The surface this binder covers is a stretch of helix and strand, rich in aromatic and other nonpolar side chains, with a pair of tryptophans on a neighbouring loop. It belongs to a DUF3291 domain-containing protein from Chloroflexota, and the sequence here may be just one domain of it. Every structure and every verdict on binding below is computed, and none is measured.

The target: MVQSVELYEPKPRIHVVTFFSLKRFTQTLAFMGLNMKIYKFARLQPGYYAGGIRGKWWNKQFYTYTVWEDRDAMLAFVNSEPHKKAIHRIMEFAGTGSCFSEFVSDSPPDWEVAETQLLKPTKYFVPSGIGDRRYR

The starting design, an 89-residue minibinder: PDLFALMFILFAIYQAIVIIIARRLRKNRGGRKDRDDDDDDDDDDDDEDDDDDDDGSEEVRALMRIKEYIKALMEKLMERLEKEMAKQN

The predicted pose of the binder on its target:
Amino acid sequence: MVQSVELYEPKPRIHVVTFFSLKRFTQTLAFMGLNMKIYKFARLQPGYYAGGIRGKWWNKQFYTYTVWEDRDAMLAFVNSEPHKKAIHRIMEFAGTGSCFSEFVSDSPPDWEVAETQLLKPTKYFVPSGIGDRRYR
Amino acid sequence: PDLFALMFILFAIYQAIVIIIARRLRKNRGGRKDRDDDDDDDDDDDDEDDDDDDDGSEEVRALMRIKEYIKALMEKLMERLEKEMAKQN
């Protein structure tokens, strides 16, 4: 479960879950530094409502979850220069299967929901050679 | 504070230990006794007097214990990092 949902108002919002599978284990700290920087920037943006990060660090698999009040707020963040710059650098670490899922929900962020949504990603950053990852 | 700095240090130590263990296991398993060749300056120094030919098994076990301790510390720091990053507006 994502932290910081103590006073969650049930309301349809835009949920974005991003999954990165890193190419090499040695890239982990560089990736996390960049990922944390852009996630901290996201938390300060207009329309950010909730979020968190999760890592299966020993498997080089990392998740970022953000919840936005509306699509315009999410798009403003996505199109911002700090986000564009961070993604450009992060894509160098992204291995096969790295993707994201965007969906509407009125429920608090939930990591089990996030993993389920990533079985049908909105877009792959790096197309999966396996096709569909098995849910775990 | 700098949880990332601490993680970076532990990560570097962990990776170094993994490499050392791998090299020790390769040496222990495939270590051939160097024969005294005319031009081999190394093997007469190392292996001939070290007839214990220690396979380093206890050293490897100690390194593995240290590795697991560092892994456990990193796991605790990872949990702290994830909790600190959870935020609702």

At the outset, the binder's first helix lays F4, F8 and F11 against a target helix that includes F25, L29 and M36. Its second helix runs past target W57 and W58, and its tail forms backbone hydrogen bonds with target Y48, Y49 and G51. All swaps are made in the binder, and each variant is compared with the current lead, which begins as the starting design.

If the current lead acquires F to A at position 4 and K to M at position 83, which way would binding move? Sharply downward, by prediction, with no reliable placement on the target. Binder F4 rests against target M32, G33 and M36, a nonpolar patch that alanine is probably too short to cover. Binder K83, in the second helix, has no steady contact. That makes position 4 the likelier cause, though the swaps are not separated.

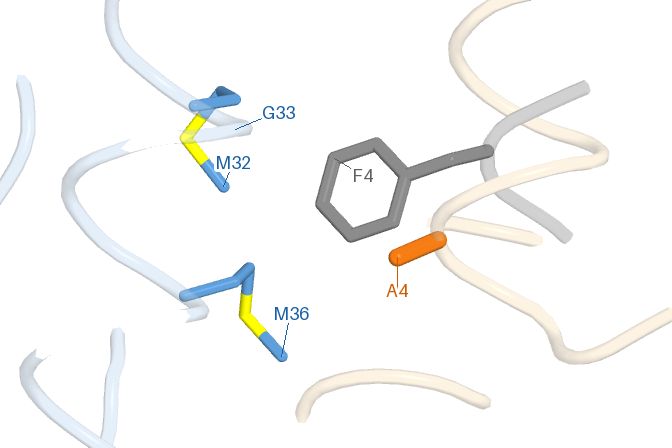
The swap F to A at binder position 4 beside target M32, G33 and M36, with the old side chain gray, the new one orange and target residues blue. Each close-up shows one of several predicted models, with close polar atoms joined by dashes; the discussion ignores those that don't recur across predictions.

Could F to Y at position 4 cost the binder some of its grip? Yes, the predicted grip loosens greatly, and the pose becomes uncertain. Tyrosine adds only a hydroxyl to the ring that meets target M32, G33 and M36. Burying a polar group without a partner is costly, which may be the trouble here.

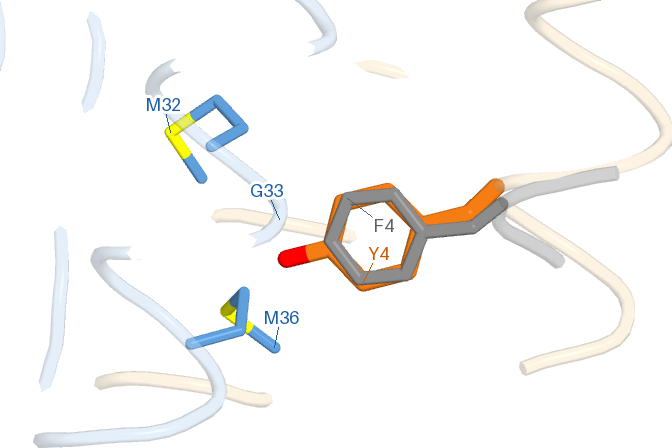
F to Y at position 4, laid onto the earlier pose, with target M32, G33 and M36.

Where does the variant with M to Q at position 78 land relative to the current lead? Below it in predicted binding. The methionine, in the second helix, lies against target W57 and W58, whereas glutamine only grazes R54, G55 and W57. The binder shifts, and its L81 leaves target M36 and W57. New contacts along the first helix apparently do not make up for the lost packing.

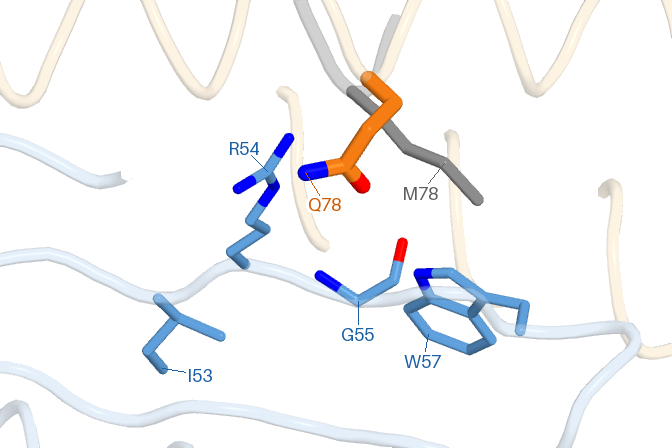
M to Q at position 78, the old binder laid onto the new pose, with target I53, R54, G55 and W57.

Would the variant with M to Y at position 7 bind more weakly than the current lead, or more strongly? Far more weakly, the prediction says, and no dependable pose emerges. Binder M7, in the first helix, only brushes target L29 and W57, so lost contacts explain little. A rigid ring may not fit where a flexible chain does.

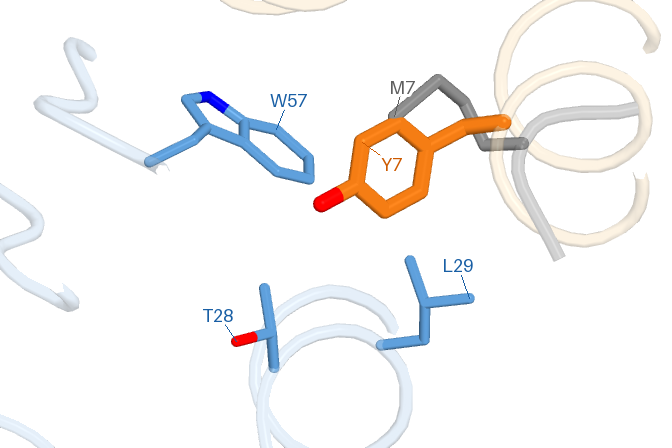
M to Y at position 7, laid onto the earlier pose, with target T28, L29 and W57.

Is the variant with M to I at position 74 a stronger binder than the current lead? No, it is predicted to be much weaker, and its position on the target is unresolved. Binder M74 reaches from the second helix to target W58. Isoleucine is also nonpolar, but it is shorter and branches near the backbone, so it may be unable to lie along that ring.

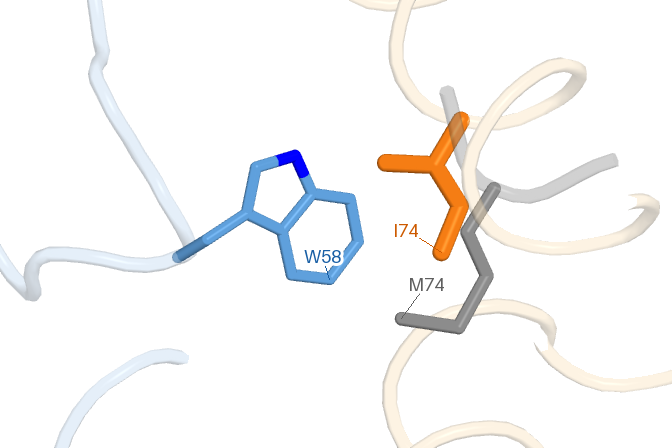
M to I at position 74, with target W58.

Would the variant with M to I at position 78 bind better or worse than the current lead? Better, as modelled, and it becomes the current lead. Isoleucine keeps the contact with target W57 but gives up W58, while binder L81 loses target W57 and binder N89 stops packing against target Y48. These losses do not explain a gain, although a stiffer side chain may cost less to fix in place. The same swap can evidently have opposite effects one helical turn apart.

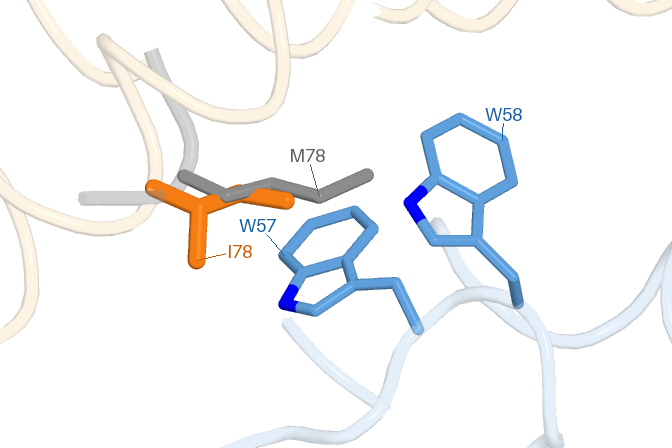
M to I at position 78, with target W57 and W58.

Suppose the current lead takes on A to L at position 86: which way would binding go? Steeply downward, the model suggests, leaving no trustworthy pose. Binder A86, at the start of the tail, sits in light contact with target Q3, Y39, G51 and G52. Leucine's forked shape may suit this spot poorly, but the contacts do not settle the reason.

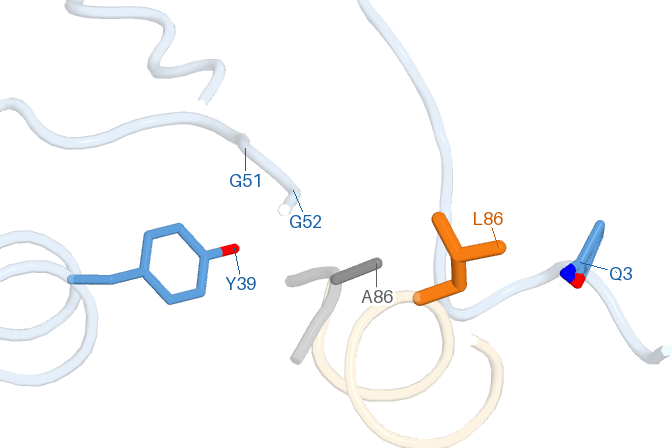
A to L at position 86, with target Q3, Y39, G51 and G52.

Could Y to R at position 14, together with K to E at position 83, cost the binder some grip? Yes, a great deal of its predicted grip, and the binding mode is left in doubt. In the current lead, binder Y14 nestles against target F25 and W58, while binder K83 just skims target Q3. Losing a ring between aromatic neighbours is a plausible cause, but the charge reversal may also contribute.

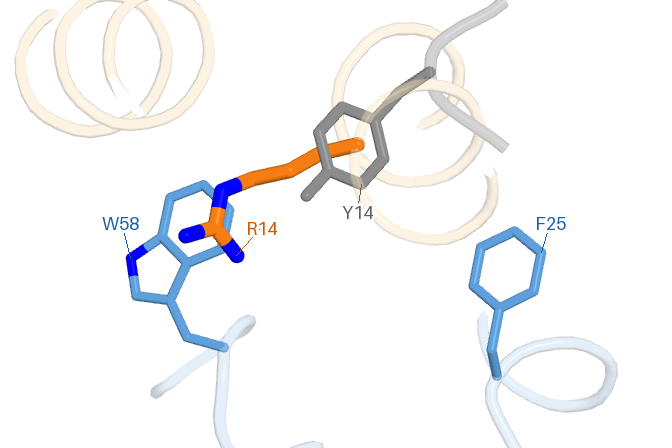
Y to R at position 14, with target F25 and W58.

Where does the variant with N to W at position 89 fall against the current lead? Far below it in computed binding, with no convincing placement. Binder N89, the last residue, hydrogen-bonds to the backbone of target Y48 and pairs its own backbone with target Y49. Tryptophan cannot copy asparagine's small amide, and its bulk may dislodge the tail.

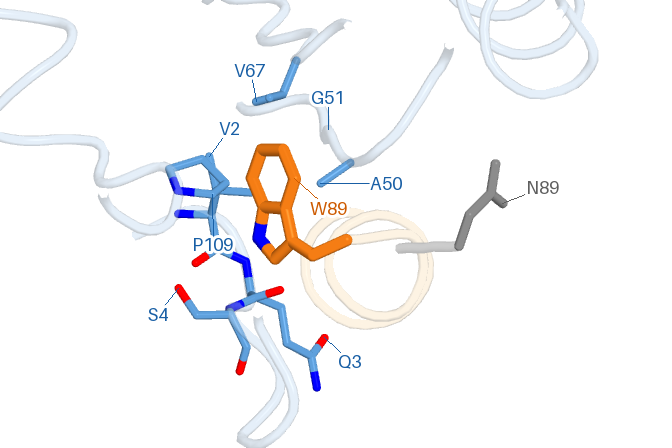
N to W at position 89, laid onto the earlier pose, with target residues including A50, G51, V67 and P109.

Would K to V at position 87 and Q to N at position 88 make for a weaker binder or a stronger one? Weaker, most likely, going by the prediction. Valine preserves the lysine's contact with target R43 and its backbone bonds to Y48 and G51. The shorter asparagine keeps target A50 but loses Y8, Y49 and a hydrogen bond to the L7 backbone. This points toward position 88, without proving it.

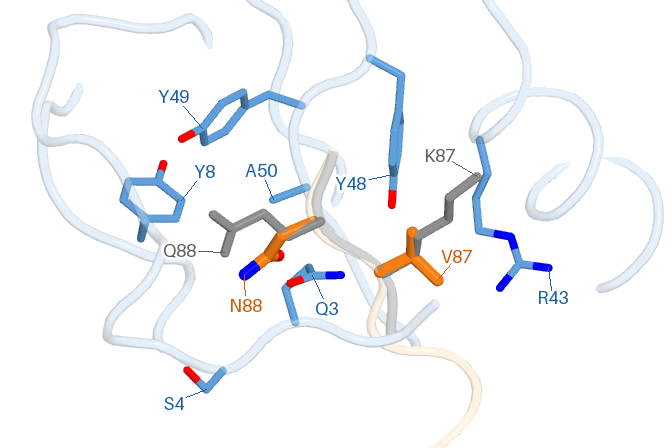
K to V at position 87 and Q to N at position 88, with target residues including Y8, R43, Y48, Y49 and A50.

Is the variant with F to L at position 4 and F to W at position 11 stronger than the current lead? No, it is expected to be far weaker, and the model cannot seat it with confidence. Binder F4 touches target M36, and binder F11 sits against target F25, T28 and L29. Leucine stays nonpolar, while the larger tryptophan may crowd the target helix. This pair alone cannot assign the blame.

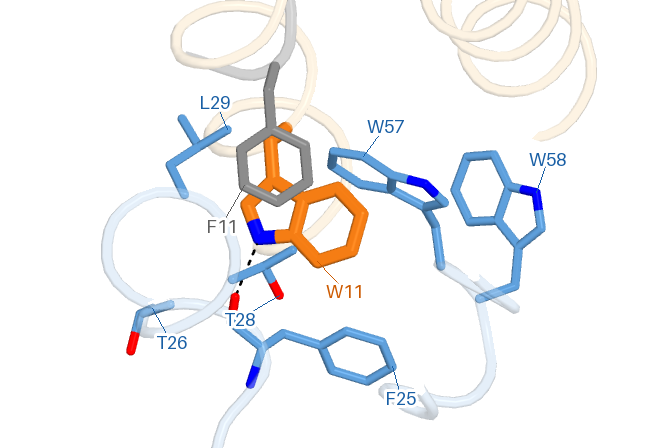
F to W at position 11, with target residues including F25, T28, L29 and W57.

Would the variant with F to D at position 8 and F to Y at position 11 bind better or worse? Much worse in the prediction, with no well-defined pose. Both phenylalanines lean on target L29, and binder F11 also meets target F25 and T28. Aspartate would put a charge against a leucine, and tyrosine would enlarge the ring at position 11. Either could be responsible.

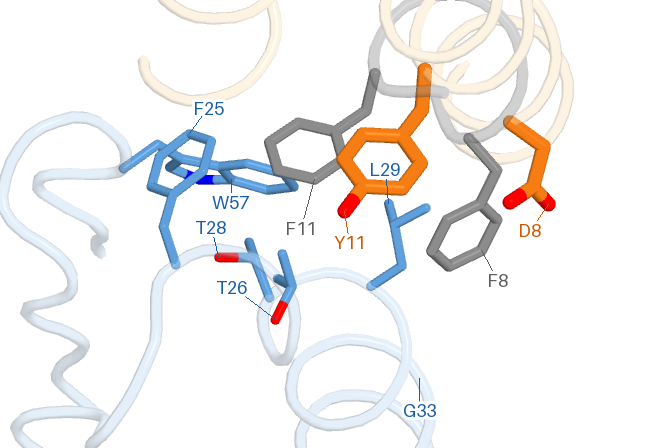
F to D at position 8 and F to Y at position 11, laid onto the earlier pose, with target residues including F25, T28 and L29.

With E to K at position 75, in which direction would binding move? Far downward, as computed, and the pose is no longer secure. Binder E75, in the second helix, both lies against target W58 and hydrogen-bonds to it. Lysine cannot accept a hydrogen bond, and its positive charge may be unwelcome near a loop flanked by target R54 and K56.

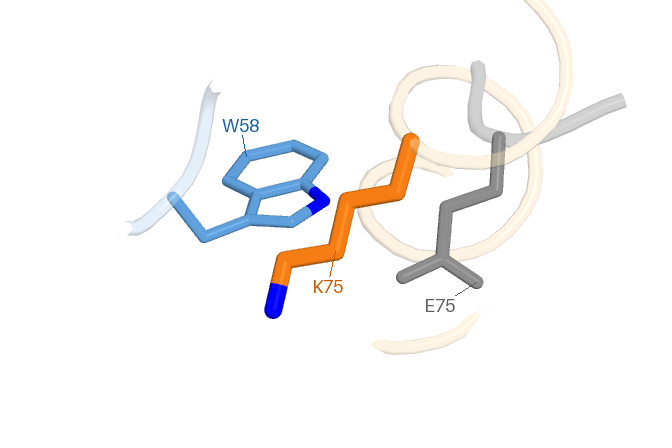
E to K at position 75, laid onto the earlier pose, with target W58.

Could I to E at position 78 and A to W at position 86 cost the binder some of its hold? No, the predicted hold tightens, and both swaps pass into the current lead. Where alanine made only glancing contact, tryptophan spreads over target A50, G51, G52, Y65, P109 and W111. Glycines leave a strand's surface open, which may suit a flat ring better than it suits leucine. The glutamate stays against target W57 and adds a hydrogen bond to its backbone.

Nearby, binder E82 gains a salt bridge with target R54, while binder E75 loses its hydrogen bond to target W58. The tryptophan's new contacts are the most visible change, but neither swap can be credited alone.

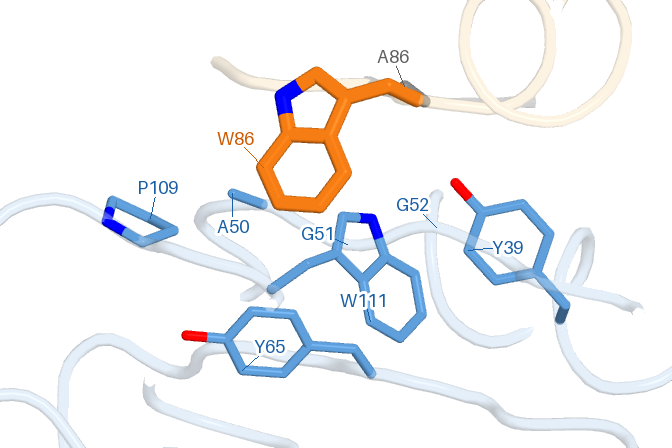
A to W at position 86, with target Y39, A50, G51, G52, Y65, P109 and W111.

Where does the variant with F to M at position 4 stand relative to the current lead? On par in predicted binding, so the swap is not kept. Methionine trades the phenylalanine's contacts with target M32 and M36 for one with W57, and binder F8 picks up target M32 and W57. A sizeable nonpolar side chain seems sufficient here, even without a ring.

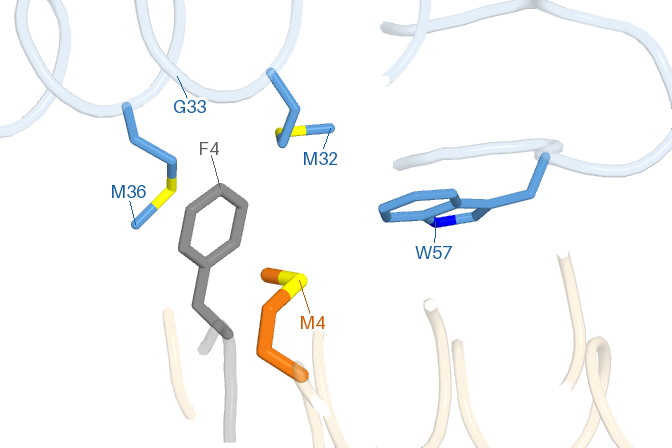
F to M at position 4, with target M32, G33, M36 and W57.

Would the variant with E to R at both positions 78 and 82 bind more weakly or more strongly? Far more weakly, by prediction, with no credible docking. Binder E78 hydrogen-bonds to the backbone of target W57, and binder E82 forms the salt bridge with target R54. Arginines would probably turn attraction into repulsion along this basic stretch, though their separate effects are unknown.

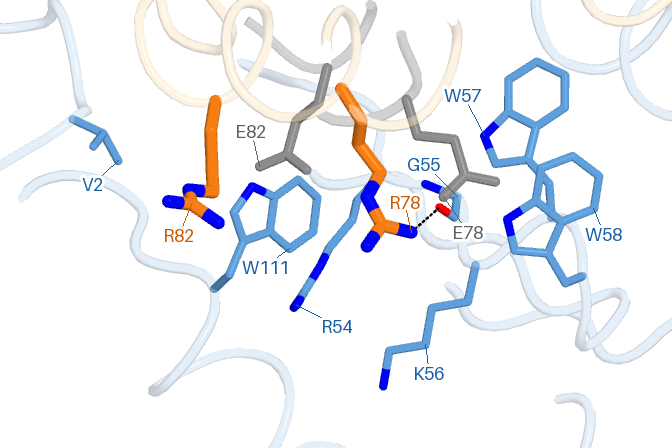
E to R at positions 78 and 82, with target residues including R54, G55, K56 and W57.

Is the variant with F to T at position 11 a stronger binder than the current lead? Yes, it is predicted to be stronger, and it takes over as the current lead. The phenylalanine contacts target T28, L29, W57 and W58, yet threonine scarcely reaches W57. Meanwhile binder F4 gains target W57, and binder E78 moves its backbone-directed hydrogen bond from target W57 to G55. Removing bulk may let the helices settle more comfortably, which would also fit the poor showing of variants with larger rings here.

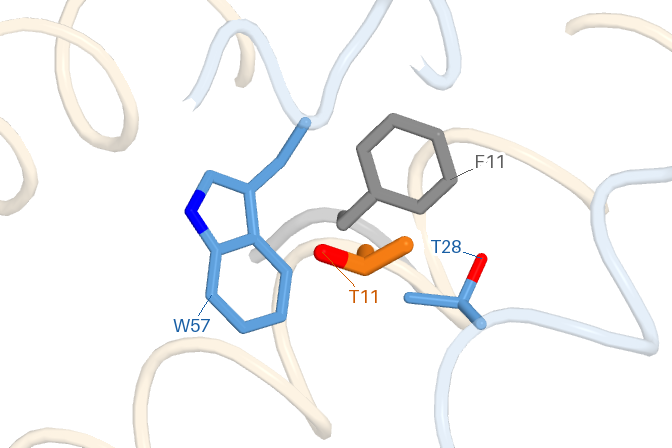
F to T at position 11, the old binder laid onto the new pose, with target T28 and W57.

Would the variant with M to Q at position 7 bind better or worse than the current lead? Worse, according to the model. Binder M7 now rests on target W57, and glutamine does too, but a polar amide is probably a poorer partner for that ring. Elsewhere, binder T11 gains target T28, while binder W86 loses target Y65.

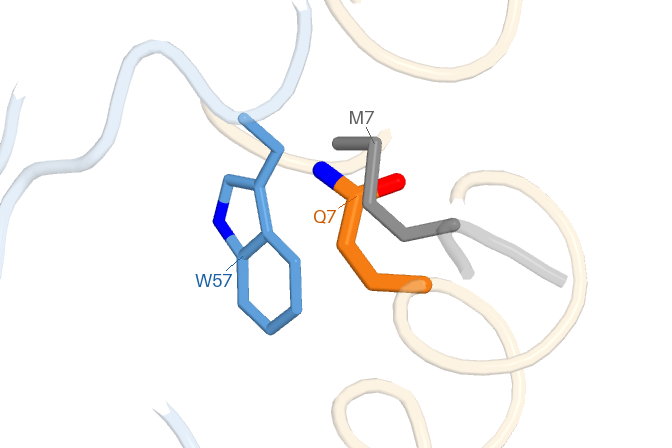
M to Q at position 7, with target W57.

If the current lead acquires F to L at position 4 and Y to H at position 14, which way would binding move? Probably nowhere: the prediction stays about level, and the current lead is retained. Leucine keeps target M36 and W57, and histidine keeps a ring against W58. Binder Q15 gains a hydrogen bond to target T28, while binder E78 loses one to target W57. Leucine's acceptability here casts suspicion on the tryptophan at position 11 in the earlier pairing, although the design has changed since.

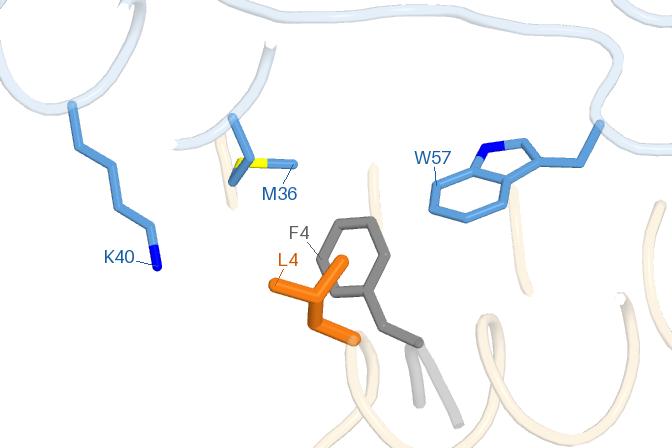
F to L at position 4, with target M36, K40 and W57.

The best design overall carries F to T at position 11, M to E at position 78 (by way of I) and A to W at position 86. Its predicted binding is far better than that of the start, and its modelled interface is confident.

Its sequence: PDLFALMFILTAIYQAIVIIIARRLRKNRGGRKDRDDDDDDDDDDDDEDDDDDDDGSEEVRALMRIKEYIKALMEKLEERLEKEMWKQN

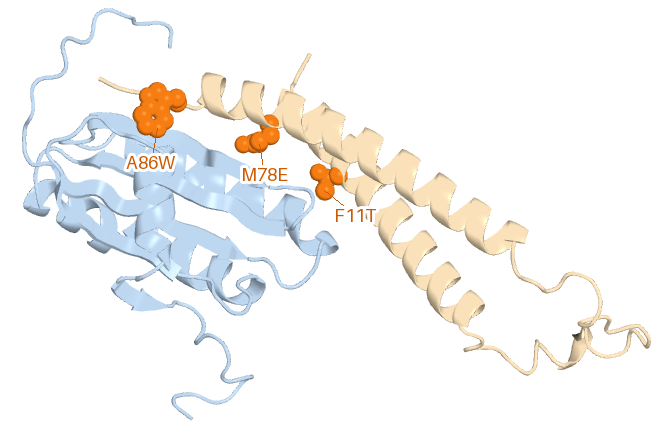
The whole final complex, with the target pale blue, the binder pale orange and the side chains that differ from the start as orange spheres.

What the predictions favor on this target begins with nonpolar cover for L29, M36, W57 and W58. Binder position 4 suits phenylalanine, with methionine or leucine apparently tolerated, but not tyrosine and probably not alanine. Methionine is preferred at binder positions 7 and 74, over tyrosine or glutamine at the first and isoleucine at the second. Binder F8 and a ring at position 14 look worth keeping, on evidence from paired swaps. Binder position 11 does better with a small threonine than with phenylalanine, and larger rings there appear only in poorly faring variants.

Along target R54 to W58, the predictions favor glutamates at binder positions 75, 78 and 82, which supply packing, hydrogen bonds and a salt bridge. Positive charges there are best avoided. Position 78 also accepts isoleucine, but fares worse with glutamine.

In the binder's tail, the favored design sets tryptophan at position 86 across the target's glycine-rich strand toward Y65, P109 and W111, whereas leucine there is strongly disfavored. Binder K87, Q88 and N89 hold the tail to target Y48 through G51, so the predictions argue for preserving those backbone bonds, the reach of Q88 and a small polar side chain at the very end.